Side-chain replacements in a nanobody directed at a bacterial DUF2007 domain

The nanobody covers a surface of a bacterial DUF2007 domain-containing protein where a helix ends in a short loop, beside a second helix rich in charged residues. All structures and effects on binding described here are inferred by computation, and none has been observed experimentally.

Target sequence: MNKKIKELNSDIEALRIREILESNNIPHIIRSFHDSSYDGIFQNQLGWGVLEADEKDVAEILELLKDL

Starting nanobody (VHH): QVQLVESGGGLVQAGGSLRLSCAASGRNVSRFLMGWFRQAPGKEREIVGAISWDGRSTYYADSVRGRVTISRDYAQNTVYLQMNSLKPEDTAVYYCAAQVAYYDVSGLPASEVRYWGQGTQVTVSS

This is the structural model for those sequences.
Amino acid sequence: MNKKIKELNSDIEALRIREILESNNIPHIIRSFHDSSYDGIFQNQLGWGVLEADEKDVAEILELLKDL
Amino acid sequence: QVQLVESGGGLVQAGGSLRLSCAASGRNVSRFLMGWFRQAPGKEREIVGAISWDGRSTYYADSVRGRVTISRDYAQNTVYLQMNSLKPEDTAVYYCAAQVAYYDVSGLPASEVRYWGQGTQVTVSS
């Protein structure tokens, strides 16, 4: 079951998290409140999007992202 | 490390059939979105189709729709591309592709593919 792991504040943060998780082969979904055709021009300070992943991966994801 | 190895390519007559296989190994690979791309000489690599991590959703490019079927065998971590009614324009190198992040099969751009196989040649003679 997918769980919300973290709110994301910018497209830059989302790209970094995506690379970290892809490099560790951890399936995940990054959902943006903005259309993917936007290249990060329209950032929302209260939230750009969310990171979701399978419940069984949560502990590993939190460890990988602890310094962000 | 994730590895994708294609097999099953070869020479086939127009109207014939082939089944390509992609053996996948590596951490979590059974939970990835998987796809097939092809590249004909002088052309850009194009998607043939994709299958979701759970096997329930598939996508097929218009150029092959109705003639191909993608399936997965989770016990062997293998993805298949069954191609029927083959035409000379299907001649290409066929590549297995994998993406870690996406659960939705609708559109897998080549730039989003994380892992590629080395390809297998399919040649359709008239």

Residues are numbered sequentially along each chain, without an antibody numbering scheme. In the starting model, the binder's CDR1 loop meets target Asn25 and Pro27 and reaches Lys56, Asp57 and Glu60 on the second helix. CDR3 meets Arg18 and Glu22 on the first helix, along with Asn25, Ile26 and His28. Each variant is made from, and compared with, the best design so far, called the reference; initially this is the starting nanobody.

1. Y103F+R114N, both in CDR3, gives a much poorer predicted binder. In the reference, binder Tyr103 has no stable contact with the target, whereas Arg114 lies against target Glu22 and forms a salt bridge with it. The variant cannot be placed reliably. Losing that bridge to a shorter, neutral asparagine is a plausible cause, but the two replacements are not separated.

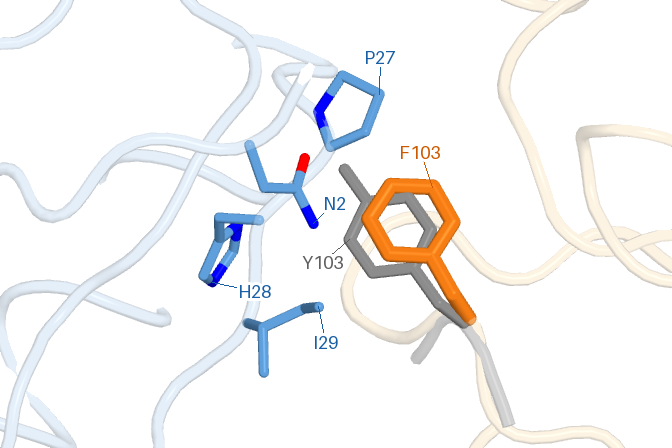
Y103F near target Pro27, His28 and Ile29, with the old side chain in gray, the new one in orange and target residues in blue. Only one of the repeated predictions is pictured each time, with dashes for its possible hydrogen bonds; the discussion ignores those that don't recur across predictions.

2. R27K+R31I, in CDR1, scores far below the reference. Binder Arg27 pairs with target Glu60, while Arg31 rests on Pro27 and Lys56 and pairs with Asp57, despite the nearby positive charge of Lys56. Lysine keeps the charge at position 27, but isoleucine removes it at 31. No dependable binding mode emerges, and neither replacement can be blamed alone.

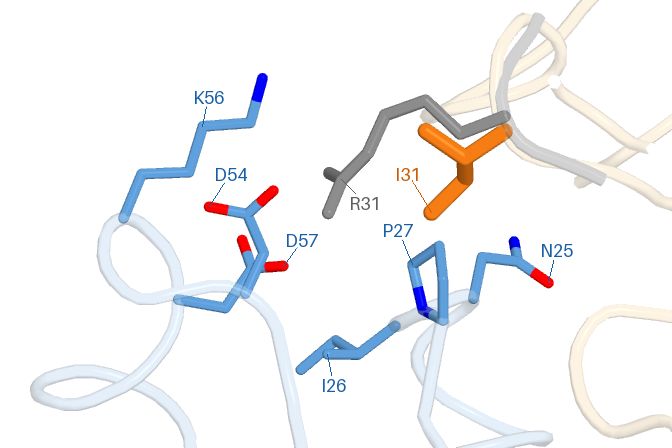
R31I, with the variant laid onto the earlier design's pose, near target Pro27, Asp54, Lys56 and Asp57.

3. A101G+Y102E, in CDR3, is predicted to strengthen binding. Previously, binder Ala101 sits against target His28 and Tyr102 only grazes it. Now Gly101 makes little contact, but the backbone of Glu102 hydrogen-bonds to the backbones of His28 and Ile30, at the start of a target strand. Neighboring Tyr103 also engages, hydrogen-bonding to Arg18, Glu22 and His28 and lying against Arg18, His28 and Ile30. Glycine's flexibility may let the loop settle along the strand, though the gain belongs to the pair. This variant becomes the reference.

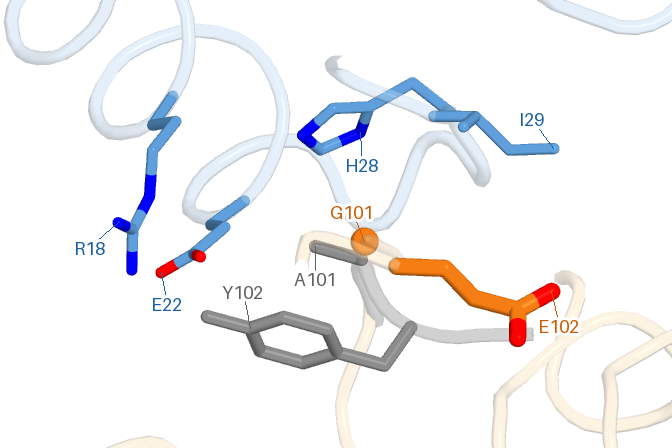
A101G+Y102E near target Arg18, Glu22, His28 and Ile29.

4. F32S is predicted to weaken binding severely. The ring of binder Phe32, in CDR1, covers target Asn25 and Pro27, and proline is a favorable partner for an aromatic face. Small, polar serine probably leaves this patch uncovered, and the model finds no convincing arrangement of the complex.

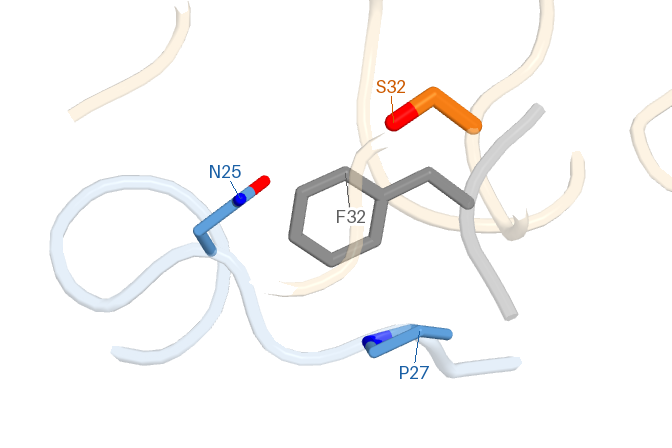
F32S beside target Asn25 and Pro27.

5. With Y103W, the nanobody is a poorer predicted binder. Tryptophan still touches target Arg18 and Ile30 and reaches Ala14, Leu15 and Trp48, but it loses the tyrosine's hydrogen bonds to Arg18, Glu22 and His28. The wider hydrophobic contact apparently does not repay the loss of those polar links.

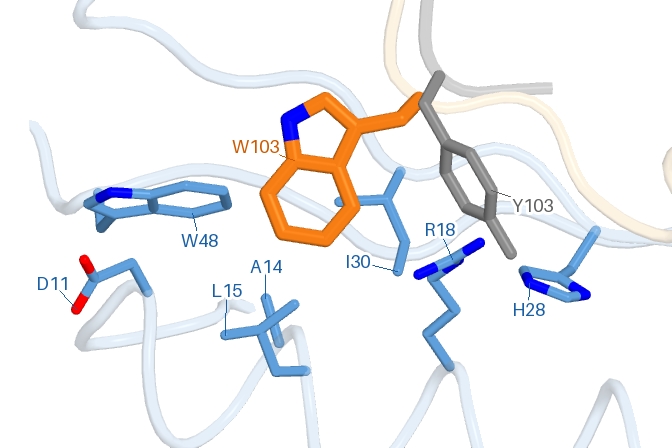
Y103W among target Ala14, Leu15, Arg18, Ile30 and Trp48.

6. R31L+Y115T scores far below the reference. There, binder Arg31 forms salt bridges with both target Asp54 and Asp57, and Tyr115 of CDR3 lies on Asn25 and hydrogen-bonds to it. Leucine cannot pair with a carboxylate, and threonine keeps a hydroxyl but has much less reach. The variant's placement is uncertain, and either loss could be responsible.

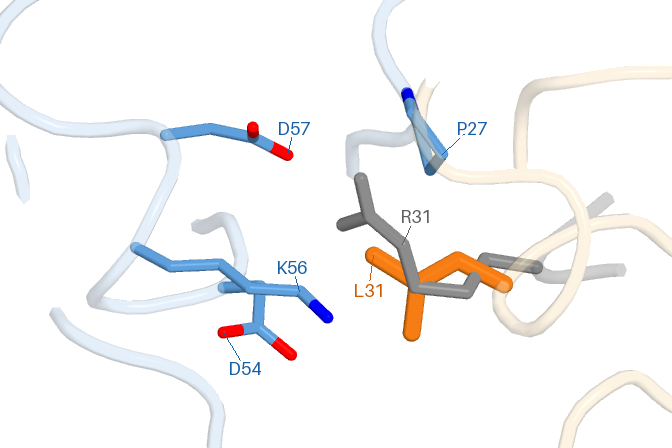
R31L near target Pro27, Asp54, Lys56 and Asp57.

7. Y103M is predicted to weaken binding. Of the target contacts made by binder Tyr103, methionine keeps only the one with Ile30. A flexible, nonpolar chain can meet that isoleucine but offers little to Arg18, Glu22 or His28. As with tryptophan, the result suggests that the site's polar groups need a partner.

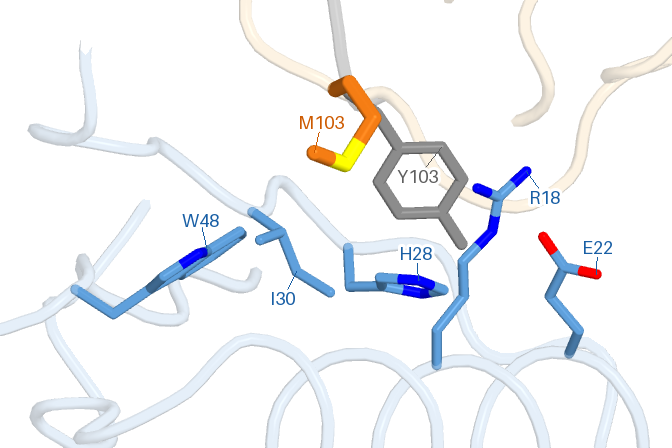
Y103M near target Arg18, Glu22, His28 and Ile30.

8. F32L yields a far poorer predicted binder. Leucine preserves the hydrophobic character of binder Phe32, yet the complex has no well-defined arrangement. Hydrophobicity alone therefore seems insufficient over target Asn25 and Pro27, where the size or flatness of the ring may matter.

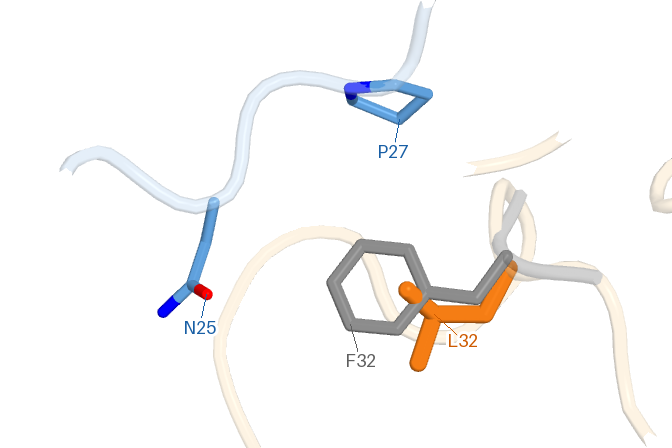
F32L, with the variant laid onto the earlier design's pose, beside target Asn25 and Pro27.

9. The pair N28T+Y103W scores well below the reference, by a large margin. Binder Asn28, in CDR1, hydrogen-bonds to the backbone of target Asn25 and rests on Pro27; shorter, branched threonine may be unable to do the same. Y103W alone lowers the prediction but leaves a defined complex, whereas this variant has none. That implicates the loss of Asn28, at least in combination with tryptophan at 103.

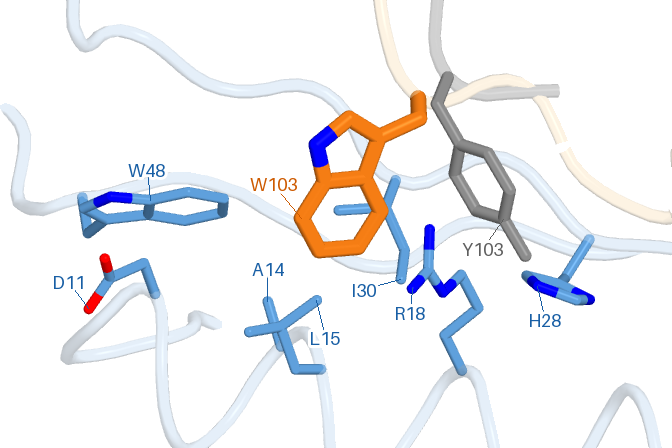
Y103W, from the N28T+Y103W variant, near target Leu15, Arg18, Ile30 and Trp48.

10. R31G on its own is predicted to weaken binding greatly. Glycine removes the side chain that lies along target Pro27 and Lys56 and bridges to Asp54 and Asp57, and the nanobody is no longer positioned with any certainty. Together with the isoleucine and leucine variants, this suggests that a long, positive side chain is needed here, although glycine may also loosen the loop.

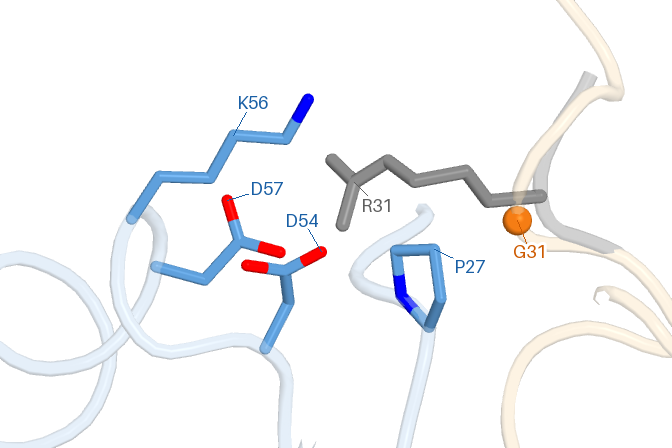
R31G, with the variant laid onto the earlier design's pose, near target Pro27, Asp54, Lys56 and Asp57.

11. F32I also scores far below the reference. Isoleucine is nonpolar, but it branches close to the backbone and offers no flat face to target Asn25 and Pro27. No reliable complex is obtained. Serine, leucine and isoleucine all lack the aromatic ring, which is the simplest explanation for their shared outcome.

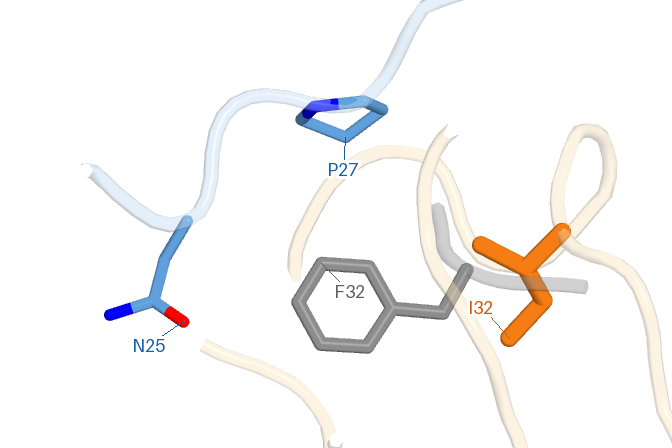
F32I beside target Asn25 and Pro27.

12. N28W+Y103W makes a much poorer predicted binder. A bulky indole replaces the small amide that links binder position 28 to the backbone of target Asn25, and Tyr103, with its hydrogen bonds, is replaced as well. The binding mode is again unresolved, unlike that of Y103W alone. Threonine and tryptophan differ greatly in size, so the missing asparagine bond is a reasonable common explanation.

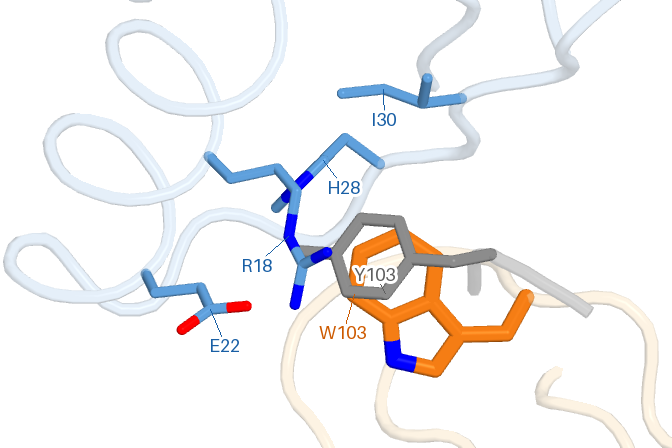
Y103W, with the N28W+Y103W variant laid onto the earlier design's pose, near target Arg18, Glu22, His28 and Ile30.

13. E112N, in CDR3, scores above the reference. The salt bridge from binder Glu112 to target Arg18 becomes a hydrogen bond from asparagine. Elsewhere in the loop, Glu102 now rests on target Ile29, and Asp104 lies against Ser32 and hydrogen-bonds to its backbone. The shorter, neutral side chain may let CDR3 sit more fully along the strand, which could outweigh the lost charge pair. E112N is carried forward with A101G+Y102E as the new reference.

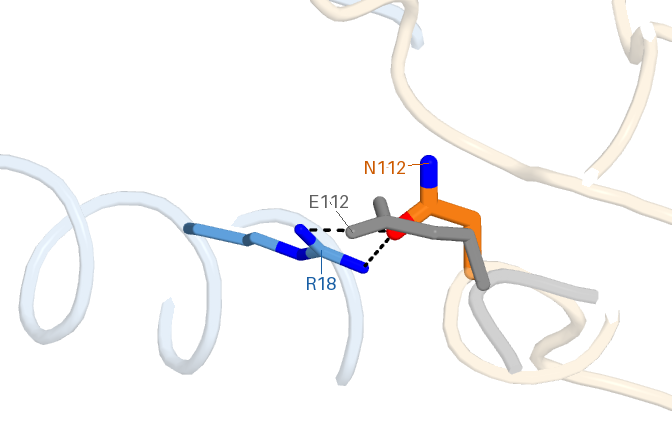
E112N beside target Arg18.

14. Y103H is predicted to weaken binding sharply. Histidine still lies against target Arg18 and hydrogen-bonds to it, but the tyrosine's contacts with Glu22, His28 and Ile30 disappear. Although aromatic and polar, histidine is probably too short to span the site from helix to strand.

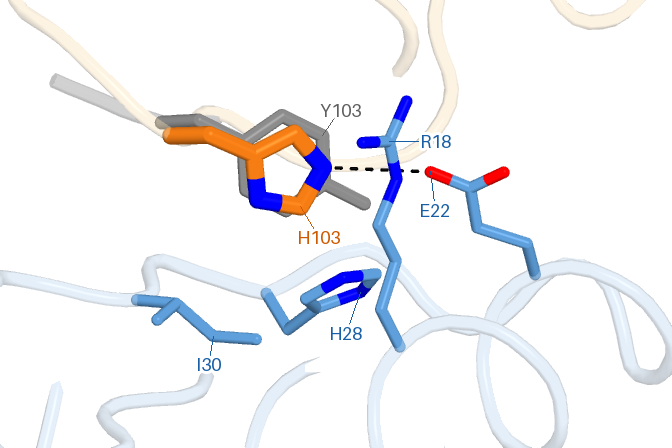
Y103H near target Arg18, Glu22, His28 and Ile30.

15. E102D+Y103H is a far poorer predicted binder than the reference. Binder Asp102 keeps the backbone bond to target His28 but loses the one to Ile30 and the contact with Ile29. His103 touches only His28, and Asp104 parts from Ser32. CDR3 appears to peel away from the strand, but because Y103H alone already carries a large penalty, the cost of E102D is unclear.

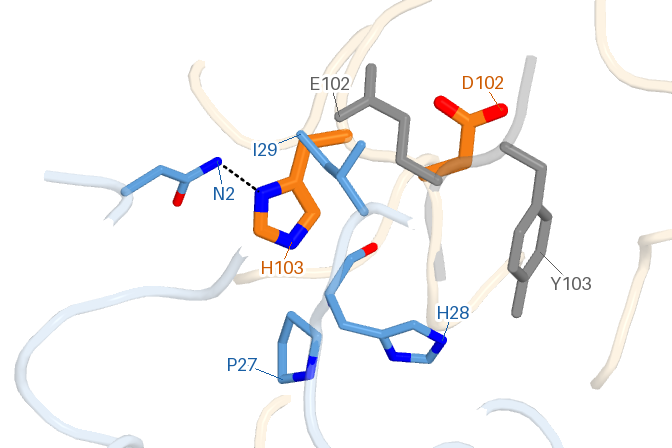
E102D+Y103H, with the old binder laid onto the new pose, near target Pro27, His28 and Ile29.

16. For Y103M+S111L, predicted binding weakens greatly. Met103 again touches only target Ile30. Binder Ser111 just brushes Arg18, and leucine in its place finds no lasting partner. The loop's contacts shift: Gly101 gains a hydrogen bond from its backbone to Glu22, and Asp104 a backbone pairing with Ile30, while the Glu102 contact with Ile29 and the Asp104 contacts with Ser32 are lost. The drop exceeds that for Y103M alone, but the reference has since changed, so the difference cannot be assigned to S111L.

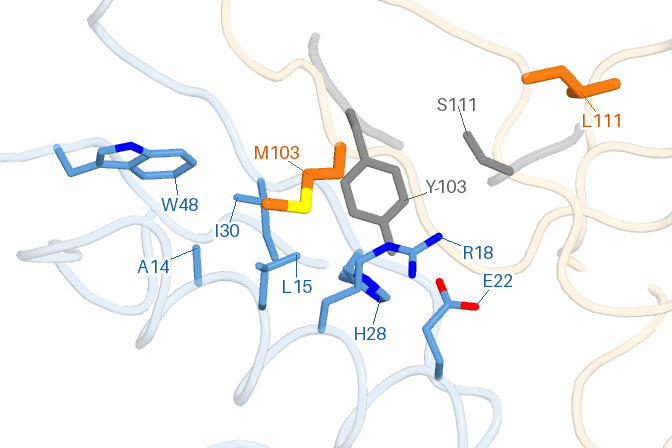
Y103M+S111L near target Leu15, Arg18, Glu22, His28 and Ile30.

The best design overall is variant 13, carrying A101G+Y102E+E112N. It is a much better predicted binder than the starting nanobody, with moderate confidence in the modelled interface.

Final sequence: QVQLVESGGGLVQAGGSLRLSCAASGRNVSRFLMGWFRQAPGKEREIVGAISWDGRSTYYADSVRGRVTISRDYAQNTVYLQMNSLKPEDTAVYYCAAQVGEYDVSGLPASNVRYWGQGTQVTVSS

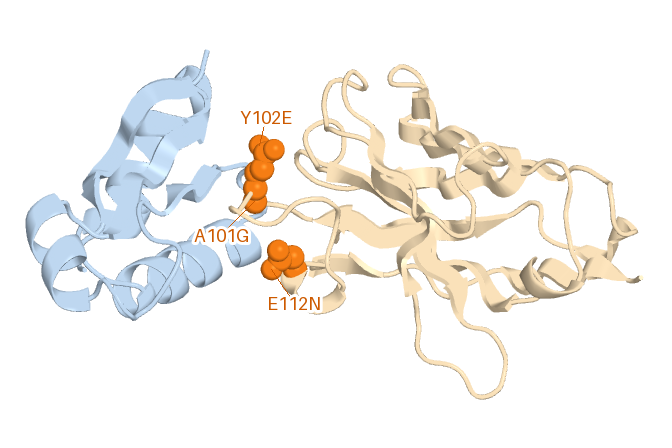
The final complex, with the target in pale blue, the binder in pale orange and the side chains that differ from the start as orange spheres.

On this target, the predictions favor a binder that covers the Asn25 to Pro27 loop with CDR1 and lays CDR3 along the adjoining strand. In CDR1, they favor the aromatic ring of Phe32 over that loop and the long, positive Arg31 reaching target Asp57. Asn28, bonded to the target backbone, also appears important, though it is replaced only alongside position 103.

In CDR3, the predictions favor Gly101 and Glu102 together, with backbone pairing to target His28 and Ile30, and neutral Asn112 over glutamate beside Arg18. Position 103 calls for tyrosine, whose ring and hydroxyl link Arg18, Glu22, His28 and Ile30. Binder Arg27 and Arg114, which pair with target glutamates, and Tyr115 on Asn25 are reasonable to keep, although none is tested alone. The changes to avoid are small or aliphatic residues at 32, loss of the arginine at 31, and tryptophan, methionine or histidine in place of Tyr103.